Researcher: What is the target, and where does the binder sit?

Modeller: It is a bacterial cysteine-rich small domain-containing protein. Its site combines helices, strands and loops, with hydrophobic side chains, accessible backbone and several lysines. All structures and binding outcomes here are computed predictions, not measurements.

Researcher: The target sequence is: MSYTKWFDAHAFKHKKIIDKLVESDYSKEEIVEYFDFDNMVEKELDFCPLYKDNKKCHNMEKLNCYTCACPNFRFNDDGLGTYNEFKILSTCDIDNGEEFAGKGVIHQDCSSCTVPHHKAYALKNFSLNWLEMMKNCKPK

The starting 64-residue minibinder is: MERYIFEYPNGSLMAVEVEDGRAIDIEPSFNAAFAELIPEEISEEELRRVSDELYRRLGLRRIN

The two are predicted to dock like this:
């Protein structure tokens, strides 16, 4: 699956939930709390494929899903640039995590990073619009 | 619909949902290994074969 295809699909899933919560007059704090794994796994089974098996993507006592993908992630399915003849498809703007080298490409590997999964991070970077939070992820 | 769950050596997880021979959801989908090794249109049989490649190349182990 391409980065763009996932990105657009996730924006739709997030918006569908936000529209419901806004219509129900949820506050900012209540919205972010709703996106805690413990709530989302019970209420929003279609948001993440791991939910149906009651599994967290990272080993965290409390995991929040509001800013999944991370505002610091950068991608271009056509390439962000080149390094030693490798095409760079994704990076992290704060240089967290690791690199994964494919065939002639470099990807950002965020599997060890928990930055976007903290409730405080979601509150600090909060917007009702997931695309606004992720506005720097796609190429201009 | 089938769900395939993989575990990184560091204990983090990713999942792939497949419906009608297509990968329809991936989490966390910014997983570089999946973006590179699993095509958008993959049969369930091909996904099982790719699971062996994911293990050999990256240490990703299917756990379900």
């Amino acid at each position: 699956m391409s980065y763009t295809k996932w990105f657009d699909a996730h924006a739709f899933k997030h918006k569908k939930i936000i529209d419901k919560l806004v219509e129900s007059d949820y506050s900012k704090e209540e919205i972010v709390e709703y996106f805690d794994f413990d709530n989302m796994v019970e209420k929003e089974l279609d948001f993440c494929p791991l939910y149906k098996d009651n599994k967290k993507c990272h080993n965290m006592e409390k995991l929040n899903c509001y800013t999944c993908a991370c505002p610091n992630f950068r991608f271009n399915d056509d390439g962000l640039g080149t390094y030693n003849e490798f095409k760079i498809l994704s990076t992290c703007d704060i240089d967290n995590g690791e690199e994964f080298a494919g065939k002639g490409v470099i990807h950002q590997d965020c599997s060890s990073c928990t930055v976007p999964h903290h409730k405080a991070y979601a509150l600090k970077n909060f917007s009702l619009n997931w695309l606004e939070m992720m506005k720097n992820c796609k190429p201009k | 619909m089938e769900r395939y769950i993989f575990e990184y050596p560091n204990g983090s997880l990713m999942a792939v949902e497949v419906e009608d021979g297509r990968a329809i959801d991936i989490e966390p989908s910014f997983n570089a290994a999946f973006a590179e090794l699993i095509p958008e249109e993959i049969s369930e049989e091909e996904l099982r074969r790719v699971s062996d490649e994911l293990y050999r190349r990256l240490g990703l182990r299917r756990i379900n």

What does p.Tyr8Phe + p.Asp25Thr + p.Ile63Leu do to the binder?

Modeller: It is predicted to weaken binding. In the binder's third strand, Thr25 still touches target Pro49 but loses aspartate's salt bridge to target Lys13. That charge may matter, though the mutation is not isolated.

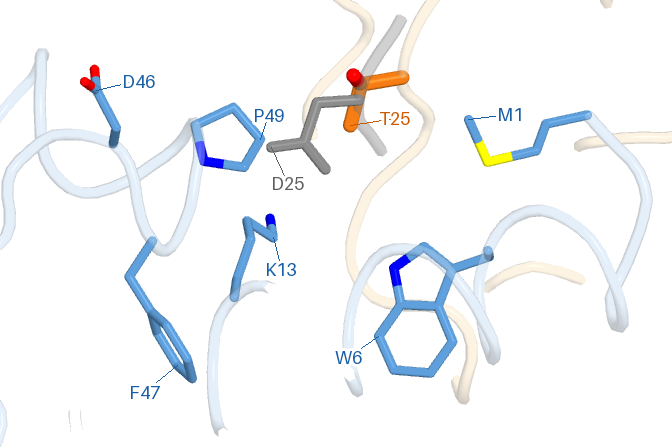
Binder p.Asp25Thr, old side chain gray and new orange, with target Lys13 and Pro49 in blue. Throughout, dashed lines are the polar contacts of just the one model drawn; only those that persist from model to model count as bonds in the text.

Researcher: And p.Tyr8Leu + p.Ile26Val + p.Leu54Thr?

Modeller: This mutant is inferior by the score. Binder Ile26 originally rests against target Met1, and valine is shorter, but without a reliable pose the cause stays unclear.

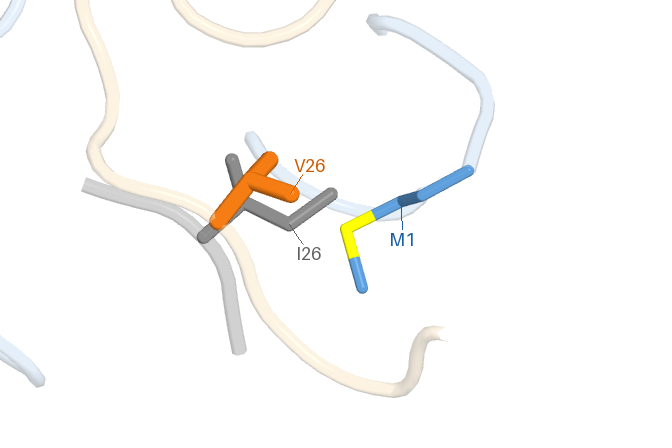
Binder p.Ile26Val with target Met1.

Researcher: What about p.Leu13Gln + p.Glu27Met?

Modeller: The pair is predicted to diminish binding, and its placement is uncertain. Binder Leu13, in the second strand, lies against target Leu50 and Lys55; polar glutamine may suit that spot poorly.

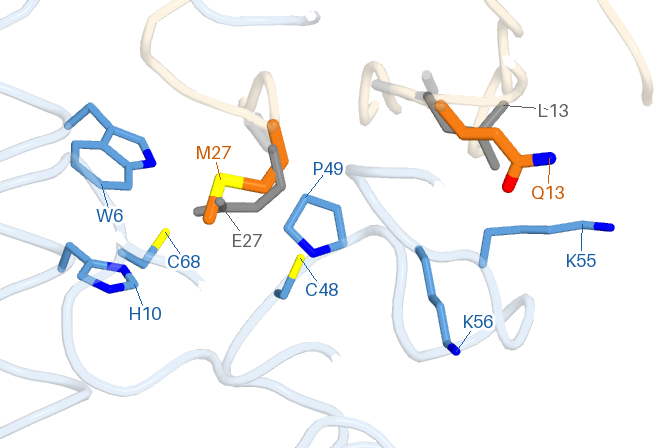
Binder p.Leu13Gln + p.Glu27Met with target Cys48, Pro49 and Lys55.

Researcher: How does p.Glu27Leu + p.Leu58His fare?

Modeller: It is about level by the score, so the starting design remains the current lead. Binder Leu27 keeps target Cys48 but loses Pro49, while binder His58 meets target Phe100 as leucine does.

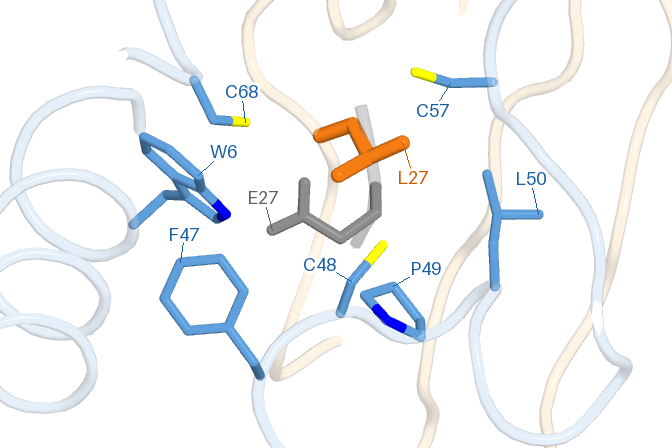
Binder p.Glu27Leu with target Cys48 and Pro49.

Researcher: And p.Ala23Val + p.Glu27Met?

Modeller: This is predicted to strengthen binding and becomes the current lead. Binder loop residue Met27 keeps glutamate's contacts with target Cys48 and Pro49 and adds Trp6. A flexible, nonpolar chain plausibly suits that hydrophobic patch. Binder position 23 only grazes target Met1 either way, though it could contribute.

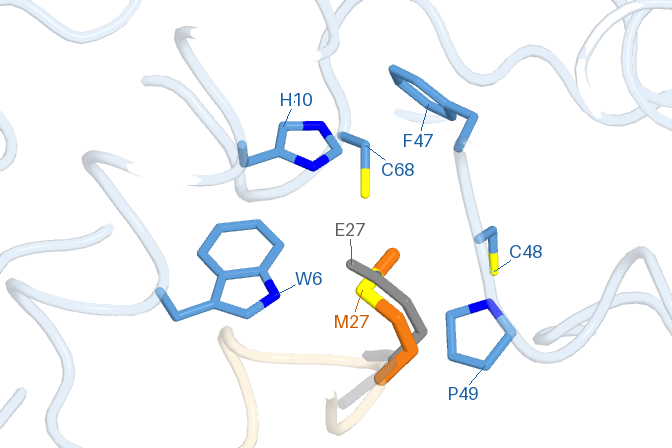
Binder p.Glu27Met with target Trp6, Cys48 and Pro49.

Researcher: On that background, what of p.Tyr8Ala + p.Phe30Gly + p.Ala32Pro?

Modeller: It is predicted to boost binding greatly, and all three mutations join the current lead. Binder Gly30 trades phenylalanine's packing against target Ala69 and Phe73 for a backbone hydrogen bond with Cys110. In the binder's first helix, Pro32 keeps target Tyr3 and adds Phe73 and His107. Binder Ala8 loses touch with target Ser111. Glycine may let the loop settle closer while proline stiffens the helix start, but their effects are not separated.

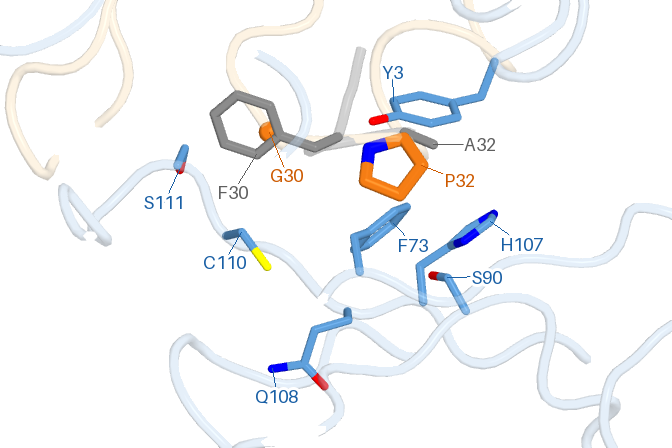
Binder p.Phe30Gly + p.Ala32Pro with target Tyr3, Phe73, His107 and Cys110.

Researcher: What happens with p.Ser29Gln + p.Gly30Lys + p.Leu58Phe?

Modeller: By the score, it is far inferior to the current lead. Binder Gln29 reaches target Trp6, Ala69 and Phe73. Binder Lys30 hydrogen-bonds to target His58 and His117, and its backbone partner switches from Cys110 to Ser111. Binder Met27 loses target Cys48, so the larger side chains may disturb existing packing.

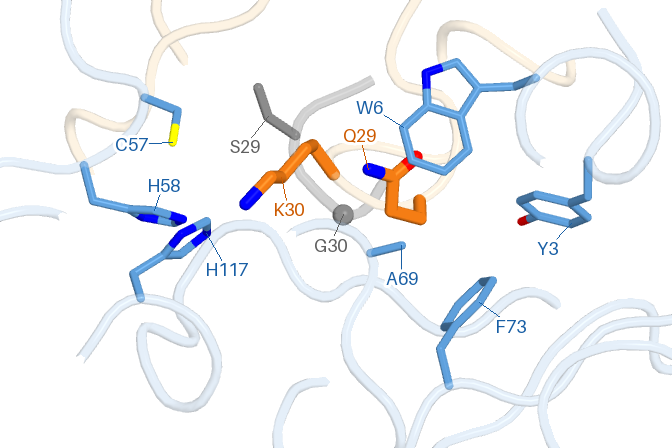
Binder p.Ser29Gln + p.Gly30Lys with target Trp6, His58 and His117.

Researcher: And p.Gly30Gln + p.Pro39Asp?

Modeller: Predicted binding weakens sharply, with no dependable pose. Binder Pro39 only skims target Met1, whereas binder Gly30 bonds to target Cys110, making crowding by glutamine a reasonable guess.

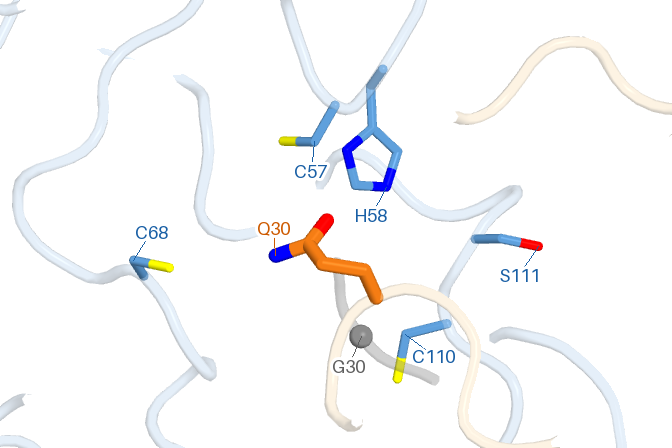
Binder p.Gly30Gln with target Cys110 and Ser111.

Researcher: How about p.Leu13Tyr + p.Asn31Phe?

Modeller: That is predicted to diminish binding greatly. Binder Tyr13 keeps leucine's packing partners, but its backbone bond moves from target Cys57 to Lys56. Binder loop position 31 moves from target Asp109 to Ser111. The rings may push both segments out of alignment.

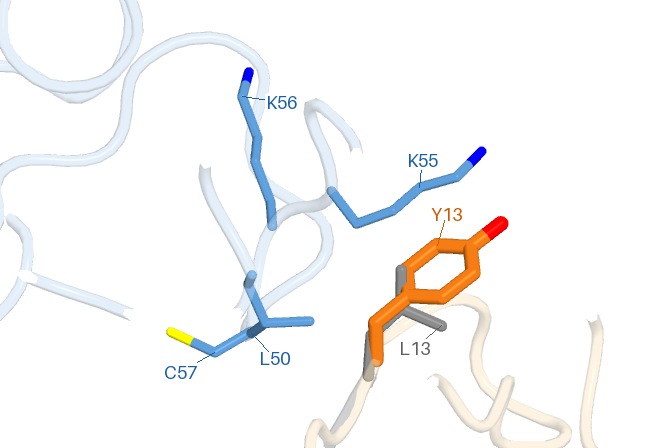
Binder p.Leu13Tyr with target Leu50, Lys56 and Cys57.

Researcher: What does p.Glu17Arg + p.Ile26Val give?

Modeller: A far inferior mutant by the score. Reversing the charge at binder strand position 17 replaces a salt bridge to target Lys52 with a hydrogen bond to target Asp46's backbone. Binder Val26 loses packing against target Trp6, and the pose shifts. Either loss could matter.

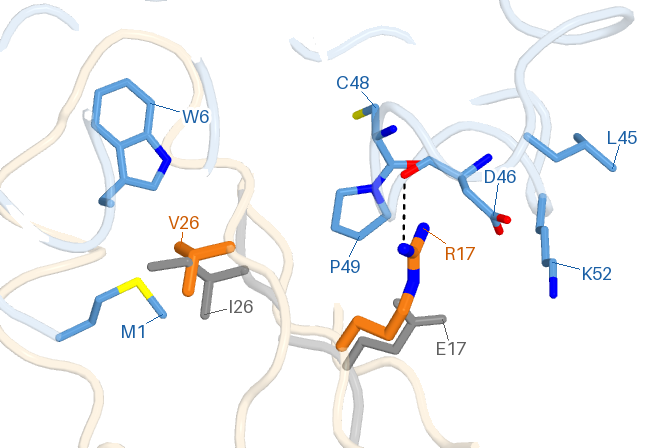
Binder p.Glu17Arg + p.Ile26Val with target Trp6, Asp46 and Lys52.

Researcher: And p.Val23Ala + p.Gly30Phe + p.Arg57Met?

Modeller: It is predicted to weaken binding substantially. Binder Phe30 keeps the backbone bond to target Cys110 and adds packing with Cys68, Ala69 and His117. Binder Met57 removes a positive charge near target Lys103. These contacts look favorable and do not explain the result.

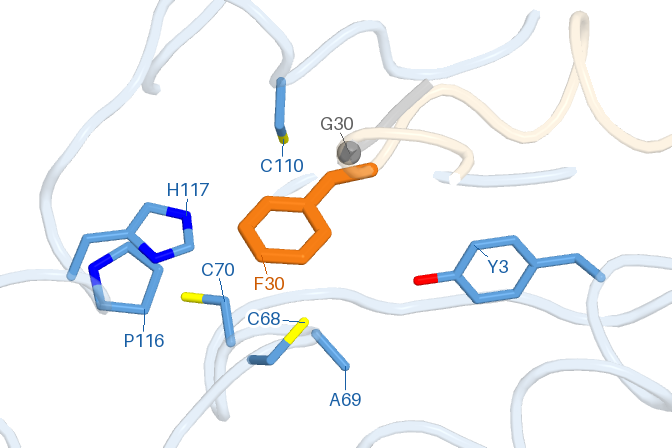
Binder p.Gly30Phe with target Cys68, Ala69, Cys110 and His117.

Researcher: What of p.Ala33Glu + p.Ala35Asp + p.Leu58Asp?

Modeller: Predicted binding diminishes steeply, and no trustworthy arrangement emerges. In the current lead's helices, Ala33 and Leu58 touch target Phe100, and binder Ala35 touches target Tyr3. Burying carboxylates against those rings is probably costly.

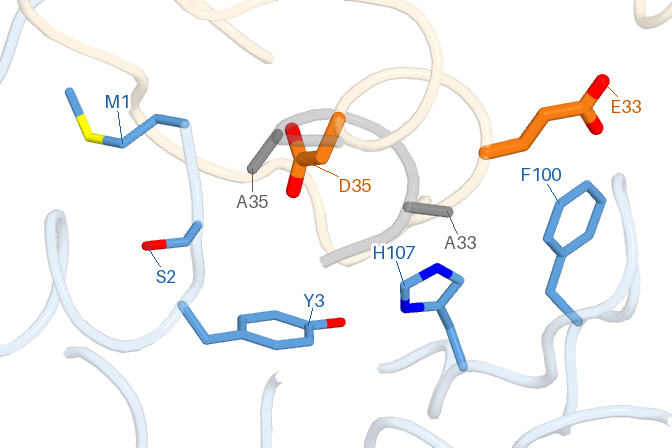
Binder p.Ala33Glu + p.Ala35Asp with target Tyr3, Phe100 and His107.

Researcher: And p.Ser29Met + p.Ile38Ala + p.Pro39Ala?

Modeller: This mutant is far inferior by the score and cannot be placed with confidence. Binder Ser29 brushes target Leu50 and Cys57, where methionine may not fit. The alanines might also loosen the loop where binder Ile38 bonds to target Met1's backbone.

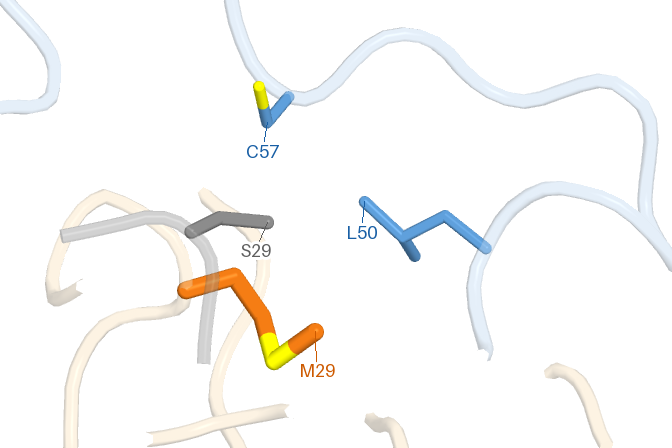
Binder p.Ser29Met with target Leu50 and Cys57.

Researcher: How does p.Leu13Ile + p.Asp25Trp + p.Arg57Trp compare?

Modeller: It is predicted to weaken binding greatly. Binder Trp25 touches target Lys13 but cannot form the salt bridge, and binder Ile13 loses target Lys55. New packing between binder Trp57 and target Phe100 apparently fails to compensate.

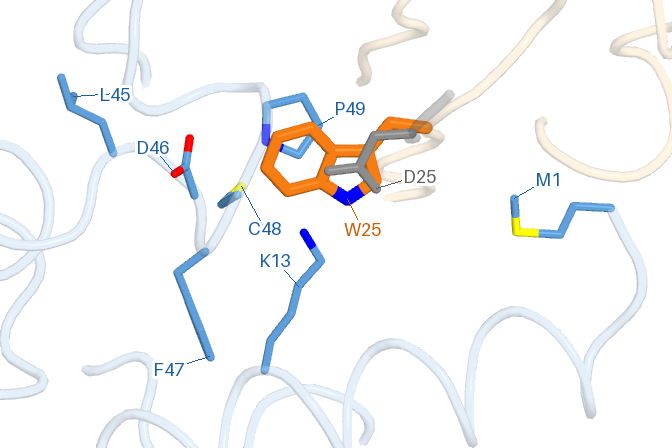
Binder p.Asp25Trp with target Lys13 and Pro49.

Researcher: What about p.Ile24Leu + p.Ala35Pro + p.Arg57Gln?

Modeller: By the score, it is much inferior. Binder Pro35 exchanges alanine's packing against target Tyr3 for a backbone bond with Met1, and binder Gln57 scarcely reaches target Lys103. Proline may distort the helix here, though the cause is not isolated.

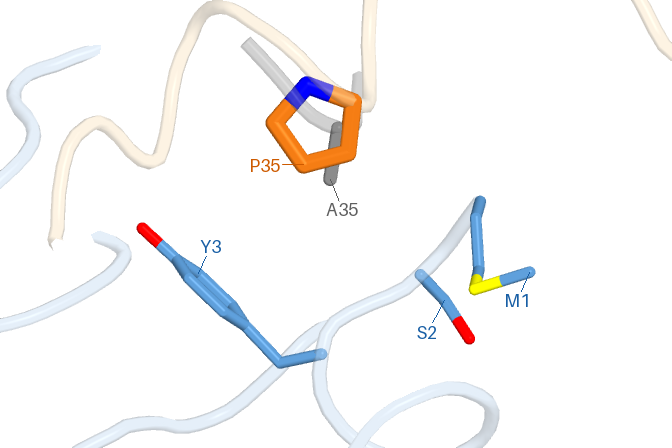
Binder p.Ala35Pro with target Met1 and Tyr3.

Researcher: And p.Ile5His + p.Asn10Glu + p.Ser12Gln?

Modeller: Together they are predicted to diminish binding sharply. In the binder's first strand, His5 keeps target Leu50 and hydrogen-bonds to Asp53, but binder Glu10 loses asparagine's hydrogen bond to target Ser111. The pose shifts and sheds packing against target Tyr3 and Trp6, which may outweigh the new bond.

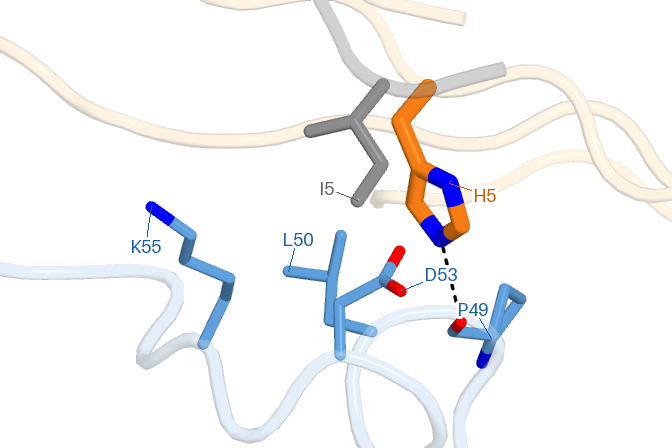
Binder p.Ile5His with target Leu50 and Asp53.

Researcher: Which design is best overall?

Modeller: The one carrying p.Tyr8Ala + p.Ala23Val + p.Glu27Met + p.Phe30Gly + p.Ala32Pro, far superior to the start by the score, with a confidently predicted interface.

Its sequence is: MERYIFEAPNGSLMAVEVEDGRVIDIMPSGNPAFAELIPEEISEEELRRVSDELYRRLGLRRIN

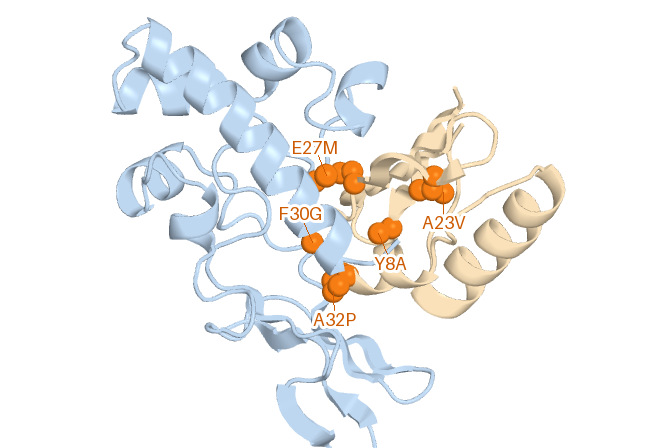
The final complex, target pale blue and binder pale orange, with side chains that differ from the start as orange spheres.

Researcher: What does this target want from a binder?

Modeller: The predictions favor a closely fitting binder loop and helix start: nonpolar Met27 against target Cys48, Pro49 and Leu50, tiny Gly30 bonded to target Cys110, and Pro32 among the target's aromatic rings. Around these, they favor hydrophobic binder residues at 5, 13, 26 and 58, alanines at 33 and 35, hydrogen-bonding Asn10, and acids at 17 and 25 facing target Lys52 and Lys13.

They disfavor mutants that enlarge binder positions 29 to 31, remove those salt bridges, or put acids against target Tyr3 and Phe100. Because the mutations come in groups, each preference is an inference, and extra contacts alone do not ensure stronger predicted binding.